# A helical minibinder against ATP synthase subunit delta

A loop glutamate stood out at this site on gammaproteobacterial ATP synthase subunit delta, with several side chains of the starting minibinder gathered around it. All structures and binding effects here were computed, so read them as predictions, not measurements.

Target: MAELKTVARPYAKAAFEVAREQGQVAEWANMLSILATATKEPKLSVALQNPAFSAQEKATALAEVCSEVITEQGKGYLVSLAENKRLTLLPAISELFEQFKLNYEKAVDVVVTSAFALSAEQEQTLAASLGKKLDRNVNLTSETDASLIGGVVIRTGDLIIDGSVRGKLAKLAEAINS

Starting binder: SELRRLLRTFARRLREARDLGIDSPLIRRAYRAFVRVKIREVFGDDDDDDDEEVEEARAILEELEAAVERAARRR

In silico complex, binder last:
């Protein structure tokens, strides 16, 4: 089972990248889960392992059984798996895809701007600390901006956390003028 | 046949659920039940009227129908 996941991982990653690029991660996860269920059914499993059937015939049979969830890209994916004799990996592929989906949904892109360049160790420590605070997997990019005077500005999506000296002075100036 | 009617009803309700944007664990259970019944229909093992999978599929279809009706009333 662990060896099956090792062989399955490239196929799961390829499907995940396509799904992510098209904004269809949930749709692909559902499709792969249902395909995996179908491959475990004894009658279909026997047919999928029968060398008398072509790769296209096996892919078509699986697509027909899963007709309410399969997409045209899903059919092409099934043909590719069948041609490489990998249809039986679909359960492992589905499990790995779900792991990629969970990691992706927890991932957040964070840009850190600082007055001075951060070392790799400082970046790792900050990413780990932010990950714990946000309960997310942080993908950190660092930038420098000498106008910050000191401190850091952290951006993720629309959220901005401004811990710079410049930012704190701006807040003070705003409070004085109100 | 009885299986074909069940499959047609199932397919209709799954499409309705998709169109209504229903997103719950029930939807995956419903797709899985559909697949199991479809395989039985395709491979001709329909002499087994006491099949627990068919009875389970009917129960899941009832849950799906209720979910679709609730979502439709909210629109």
């Amino acid at each position: 089972m662990a060896e099956l996941k090792t062989v399955a991982r490239p196929y799961a990653k390829a499907a995940f990248e396509v799904a992510r690029e098209q904004g269809q991660v949930a749709e692909w996860a559902n499709m792969l889960s249902i395909l995996a269920t179908a491959t475990k059914e004894p009658k279909l499993s026997v047919a999928l392992q029968n060398p008398a059937f072509s790769a296209q015939e096996k892919a078509t049979a699986l697509a027909e059984v899963c007709s309410e969830v399969i997409t045209e890209q899903g059919k092409g994916y099934l043909v590719s798996l069948a041609e490489n004799k990998r249809l039986t990996l679909l359960p492992a592929i589905s499990e790995l895809f779900e792991q990629f989906k969970l990691n992706y949904e927890k991932a957040v892109d964070v840009v850190v701007t600082s007055a001075f360049a951060l070392s790799a160790e400082q970046e790792q420590t900050l990413a780990a600390s932010l990950g714990k605070k946000l309960d997310r997997n942080v993908n950190l990019t660092s930038e420098t901006d000498a106008s910050l005077i000191g401190g850091v500005v952290i951006r993720t999506g629309d959220l901005i956390i401004d811990g710079s000296v410049r930012g704190k002075l701006a807040k003070l100036a705003e409070a004085i003028n109100s | 046949s009885e299986l074909r009617r069940l499959l047609r009803t199932f397919a209709r309700r799954l499409r309705e659920a998709r169109d209504l944007g229903i997103d719950s664990p029930l939807i995956r259970r419903a797709y899985r039940a559909f697949v199991r019944v479809k395989i039985r229909e395709v491979f001709g093992d329909d002499d087994d009227d006491d099949d627990e999978e068919v009875e389970e599929a009917r129960a899941i279809l009832e849950e799906l129908e209720a979910a679709v009706e609730r979502a439709a009333r909210r629109r």

That glutamate was the target's Glu68. Binder helix 1 reached it, while helix 2 lay across the target's Ile34, Leu44 and Val65. Mutations always refer to the binder, and each variant was compared with the reference, the best design up to that point.

## Around the target's Glu68

Y31K replaced a helix 2 tyrosine that packed against the target's Ile34, Glu68 and Val69. The variant was predicted to perform far worse than the reference. No reliable binding mode emerged, perhaps because a flexible lysine could not replace the ring's broad surface.

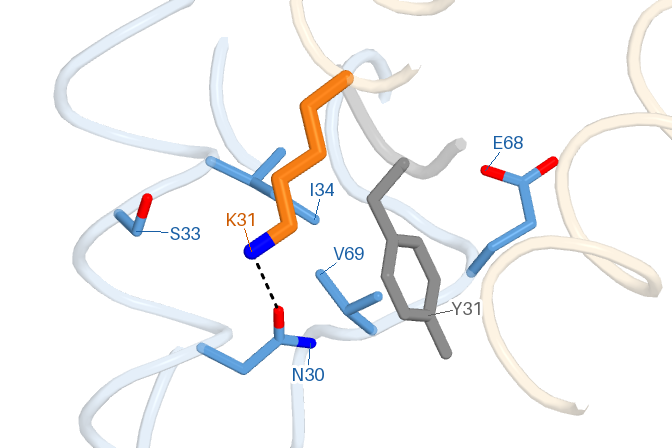
Y31K near target Asn30, Ser33, Ile34, Glu68 and Val69, with the old side chain gray, the new one orange and target residues blue. Each close-up shows one of several predicted models, with close polar atoms joined by dashes; a bond that most other predictions lack is treated as absent in the text.

A11L+F34N changed a helix 1 alanine and a helix 2 phenylalanine, both resting on the target's Glu68. The pair weakened the predicted interaction. The binder could not be placed with confidence, and neither mutation could be blamed individually.

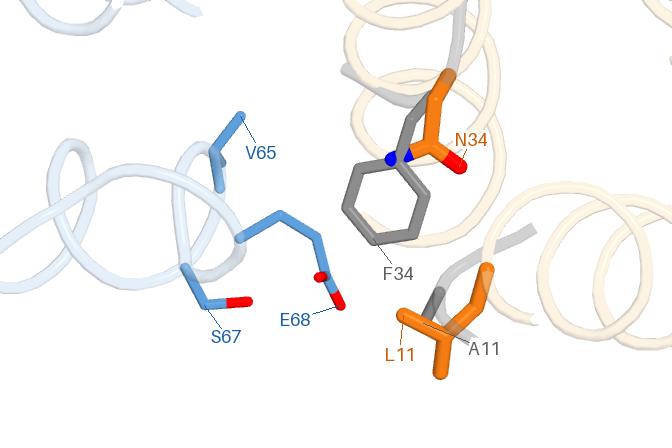
A11L+F34N near target Val65, Ser67 and Glu68.

## The end of helix 2

Next came F43E, at a phenylalanine lying against the target's Lys43 and Leu44. Predicted binding improved, and this became the reference. The binder's Glu43 formed a salt bridge with target Lys43, suggesting that this edge preferred a complementary charge.

The whole binder also shifted. Its Arg15 and Arg18 gave up their bonds to target Glu68, and its Arg28 lost a hydrogen bond to target Asn30. Instead, Arg18 paired with target Glu98, while Tyr31 hydrogen-bonded to target Asn30 and packed on Ser33.

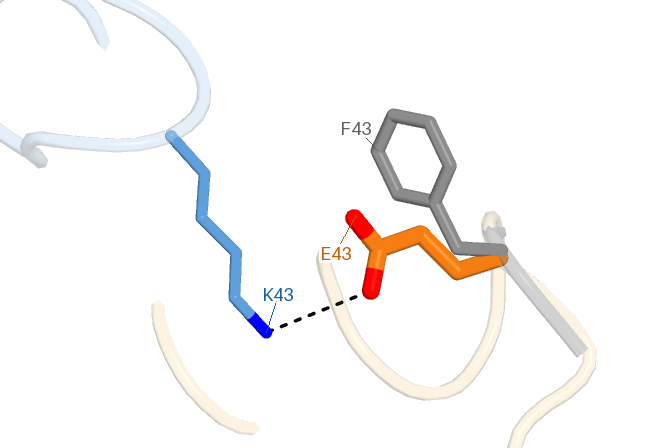
F43E and target Lys43, with the old binder overlaid on the new pose.

E43I removed the new salt bridge to target Lys43. The variant was predicted to do far worse. Isoleucine merely packed against the lysine, and the binder shifted again, losing the Arg18 and Tyr31 contacts just gained. With both hydrophobic residues trailing glutamate, charge was probably what mattered.

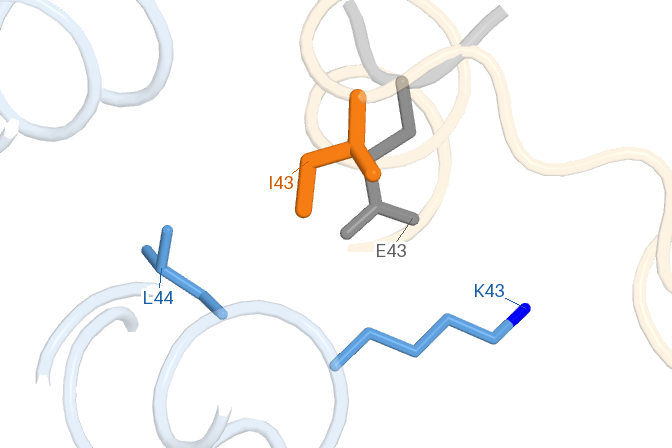
E43I near target Lys43 and Leu44, with the old binder overlaid on the new pose.

## The middle of helix 2

Y31W+F34H changed Tyr31, now against target Asn30, Ser33, Ile34 and Thr37, and Phe34, against target Ile34. Together they greatly weakened the modelled interaction, leaving no dependable pose. Tryptophan may have been too bulky or histidine too polar.

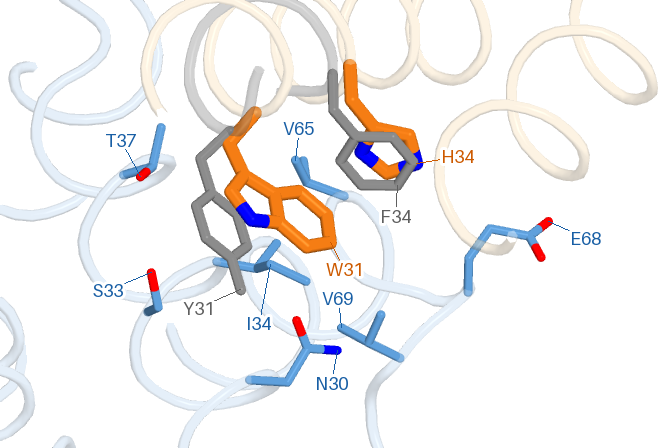
Y31W+F34H near target Asn30, Ser33, Ile34, Thr37, Val65, Glu68 and Val69.

## Along the target's Glu64 to Glu68

V42R lengthened a helix 2 residue that packed on target Glu64. The result was a steep decline in predicted binding. Arginine kept the packing and added a salt bridge to Glu64, so the contacts did not explain the loss.

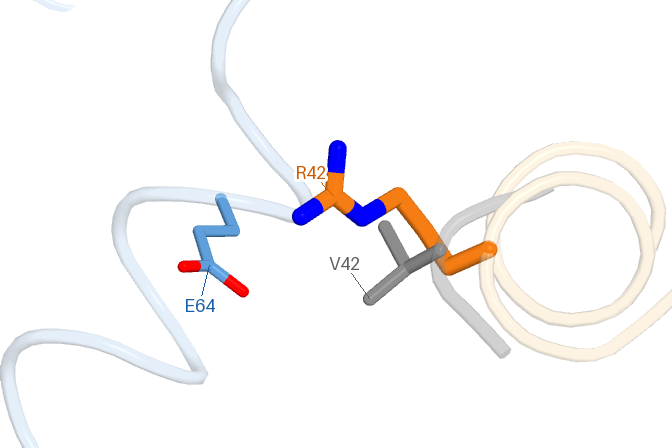
V42R beside target Glu64.

K38I replaced a helix 2 lysine that packed on target Val65 and Glu68, hydrogen-bonded to Ser67 and formed a salt bridge with Glu68. Computed performance was far worse. The binder took a different pose, with Ile38 on target Val152 and Val165, suggesting that the lysine had helped hold it at the original site.

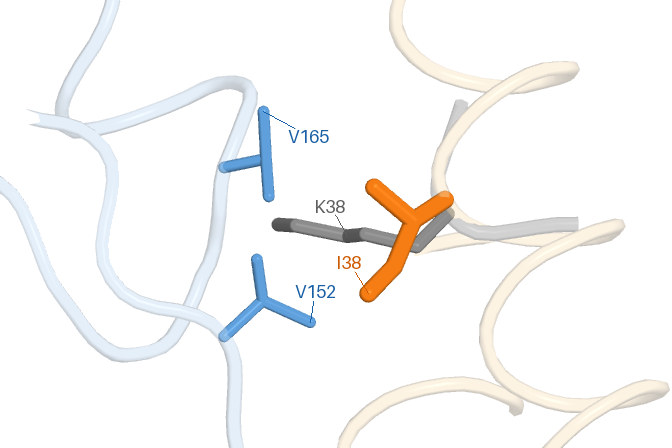
K38I with target Val152 and Val165, the old binder overlaid on the new pose.

K38R kept the positive charge at that same lysine. It too sharply weakened the predicted interaction. Arginine preserved the bonds to target Ser67 and Glu68 and added one to the Glu64 backbone, but binder Val42 lost its packing on Glu64. Charge alone evidently was not enough, and the larger head group may have fitted poorly.

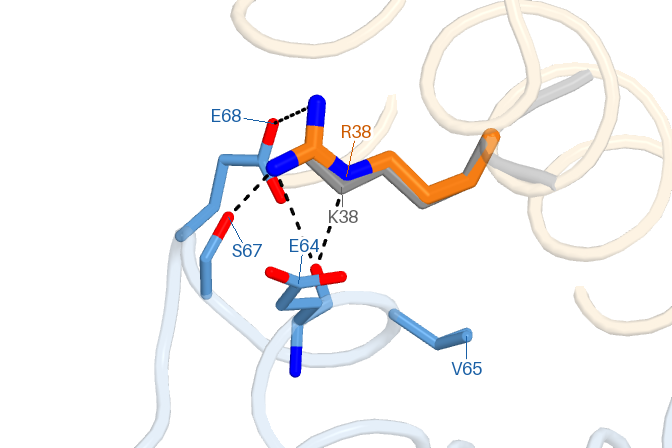
K38R among target Glu64, Val65, Ser67 and Glu68.

## Helix 1 and the neighboring face of helix 2

L7R altered a helix 1 leucine that only grazed target Glu68. Predicted binding fell steeply, and no convincing pose was found. So marginal a contact could not explain this, though the leucine may have supported the binder's own fold.

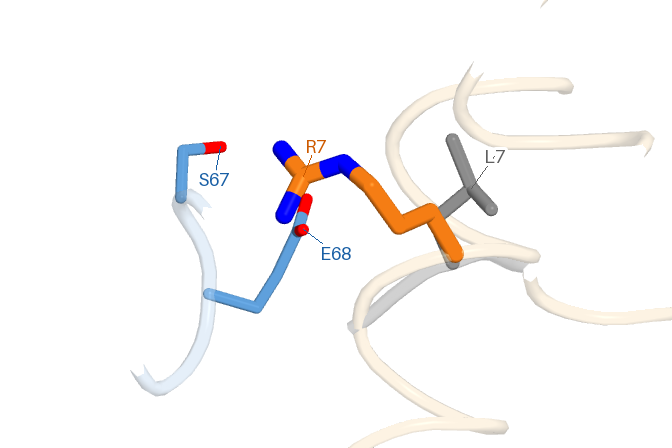
L7R near target Ser67 and Glu68, with the variant overlaid on the earlier pose.

R15L+F34Y changed Arg15, which just brushed target Asn30, and Phe34, which lay on target Ile34. The variant was predicted to perform better, and both mutations were carried forward. Leu15 packed against target Ala26, Glu27 and Asn30, while Tyr34 stayed on Ile34. The binder's Ala11 and Val35 lost contact with target Glu68 and Val65, respectively. Leucine's new packing was a plausible source of the gain, but it was not tested alone.

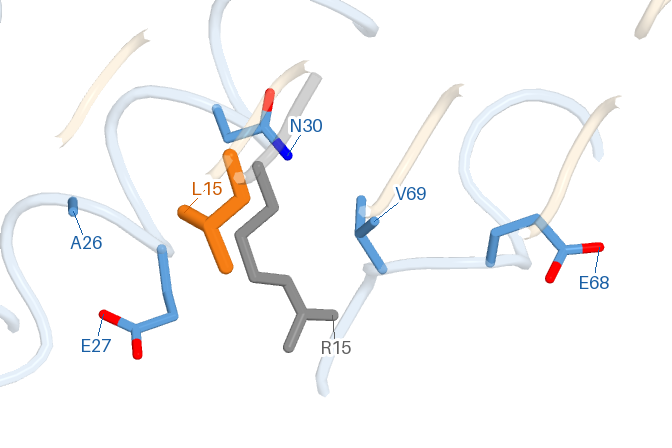
R15L near target Ala26, Glu27, Asn30, Glu68 and Val69.

R28Q changed a helix 2 arginine that no longer had a lasting target contact. It weakened the predicted interaction. Glutamine made no steady contact either, and binder Arg18 gained packing on target Asn30, so the contacts left the decline unexplained.

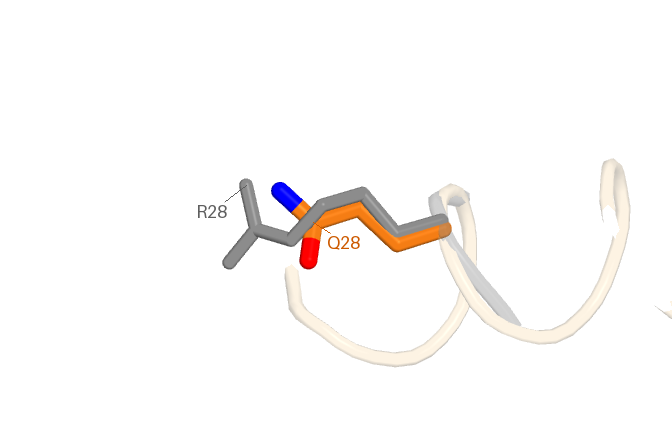
R28Q, with no target residue close enough to draw.

Y31R replaced the tyrosine that hydrogen-bonded to target Asn30 and packed from there to Thr37. Predicted binding declined. Arginine touched only target Ser33 and Ile34, and the lost contacts may have outweighed extra packing by binder Arg18 on target Ala26 and Asn30.

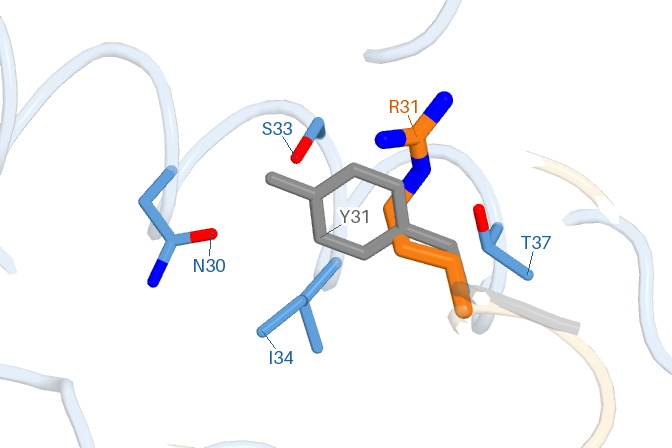
Y31R near target Asn30, Ser33, Ile34 and Thr37.

## Helix 1 by the target's Glu27 and Glu98

D19R reversed the charge of a residue that hardly reached target Ala26. The variant was predicted to outperform the reference and replaced it. Arg19 formed a salt bridge with target Glu27, probably a better match for that acidic surface than aspartate. Binder Val35 also gained packing on target Ile34, although Arg18 now sat near the like charge of target Lys101.

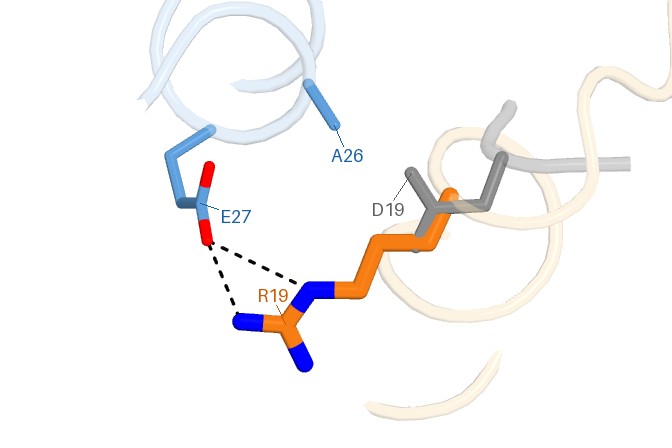
D19R beside target Ala26 and Glu27.

R18E+Y31R changed two well-connected residues. Arg18 packed on target Ala29 and Asn30, hydrogen-bonded to Ser33 and paired with Glu98, while Tyr31 bonded to target Asn30 and lay on Ser33 and Ile34. The predicted interaction was about unchanged, and the reference stayed. Glu18 paired with target Lys101 but faced Glu98. Arg31 now hydrogen-bonded to target Ser33, which may explain why it showed no clear cost here.

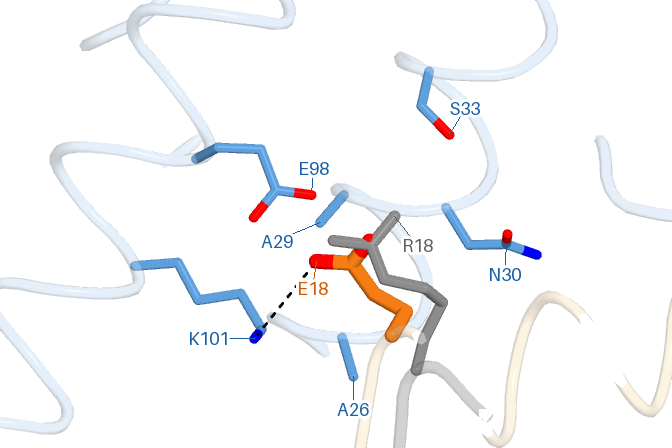
R18E among target Ala26, Ala29, Asn30, Ser33, Glu98 and Lys101.

R18E was then made alone, at the arginine between target Glu98 and Lys101. Again there was little change in predicted binding, and it was not kept. Glutamate gained a salt bridge and a backbone hydrogen bond with Lys101 but lay close to Glu98. Either charge apparently met one attraction and one repulsion.

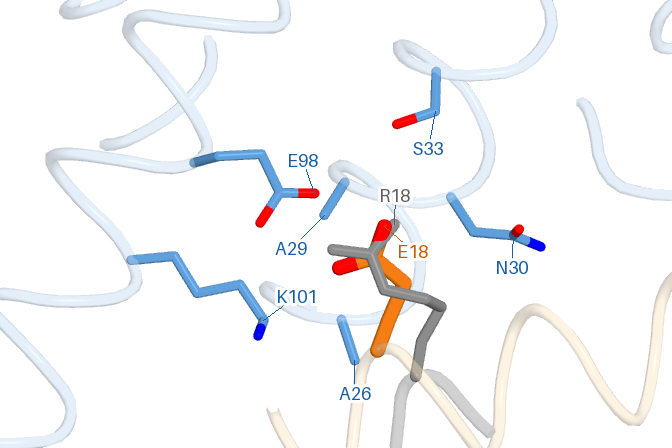
R18E alone, with target Ala26, Ala29, Asn30, Ser33, Glu98 and Lys101.

## The rings over the target's Ile34

I22V+Y34F trimmed a loop isoleucine with no stable target contact and a tyrosine packed on target Ile34. Predicted performance was on par with the reference, which was retained. Val22 likewise made no lasting contact and Phe34 still lay on Ile34, suggesting that this hydroxyl was dispensable.

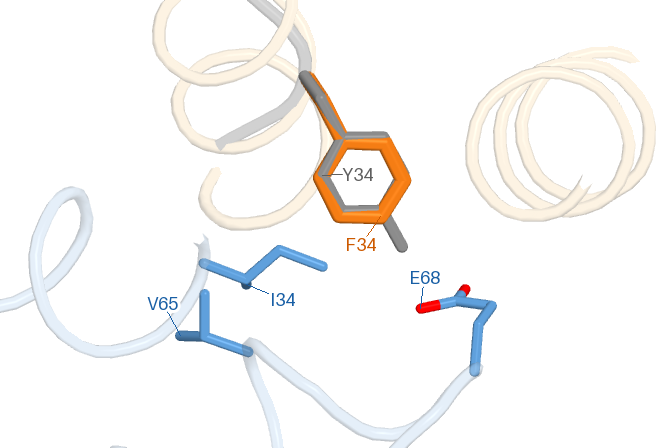
Y34F near target Ile34, Val65 and Glu68.

Y31F removed the hydroxyl from the tyrosine bonded to target Asn30. It greatly weakened the predicted interaction. The ring still packed on target Asn30, Ser33 and Ile34, but the hydrogen bond vanished and binder Val35 lost contact with Ile34. Since arginine had been less damaging, this position probably needed a polar group as well as packing.

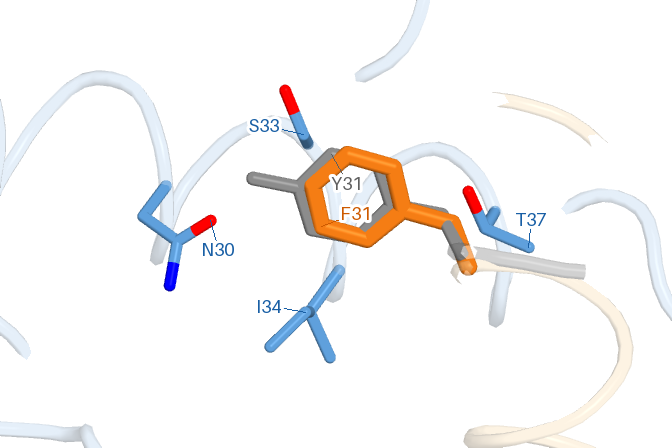
Y31F near target Asn30, Ser33, Ile34 and Thr37.

## The whole interface

The best design carried R15L+D19R+F34Y+F43E. It was predicted to bind far better than the starting design, with a confidently modelled interface.

Final binder: SELRRLLRTFARRLLEARRLGIDSPLIRRAYRAYVRVKIREVEGDDDDDDDEEVEEARAILEELEAAVERAARRR

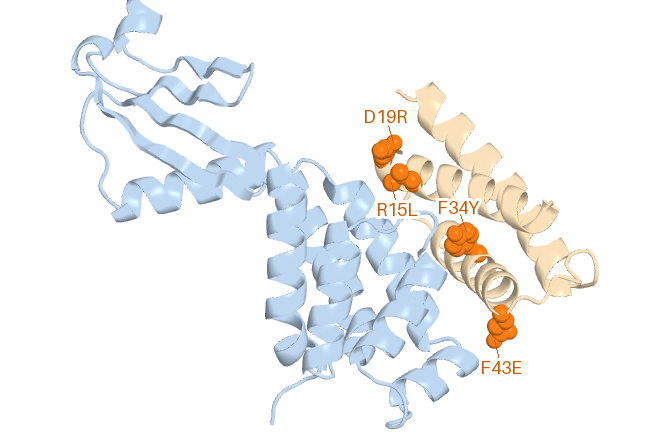
The final complex, with the target pale blue, the binder pale orange and side chains that differ from the start as orange spheres.

The predictions favored a packed core edged with matched charges. At binder position 31 they preferred tyrosine, covering target Ile34 and bonding to Asn30, while either phenylalanine or tyrosine appeared to suit position 34. Val35 and Ile39, never varied, covered target Ile34, Ala38, Leu44 and Val65. Leu15 added packing near target Ala26, though its contribution was not isolated.

Around that core, the models favored Lys38 for target Ser67 and Glu68, Glu43 for target Lys43, and Arg19 for target Glu27. Position 18 accepted either charge.

They argued against hydrophobic residues at binder position 43, isoleucine or arginine at 38, and lysine or phenylalanine at 31. They also favored keeping Leu7, Arg28 and Val42, for reasons the contacts did not reveal. An extra salt bridge, as V42R showed, did not guarantee better predicted binding.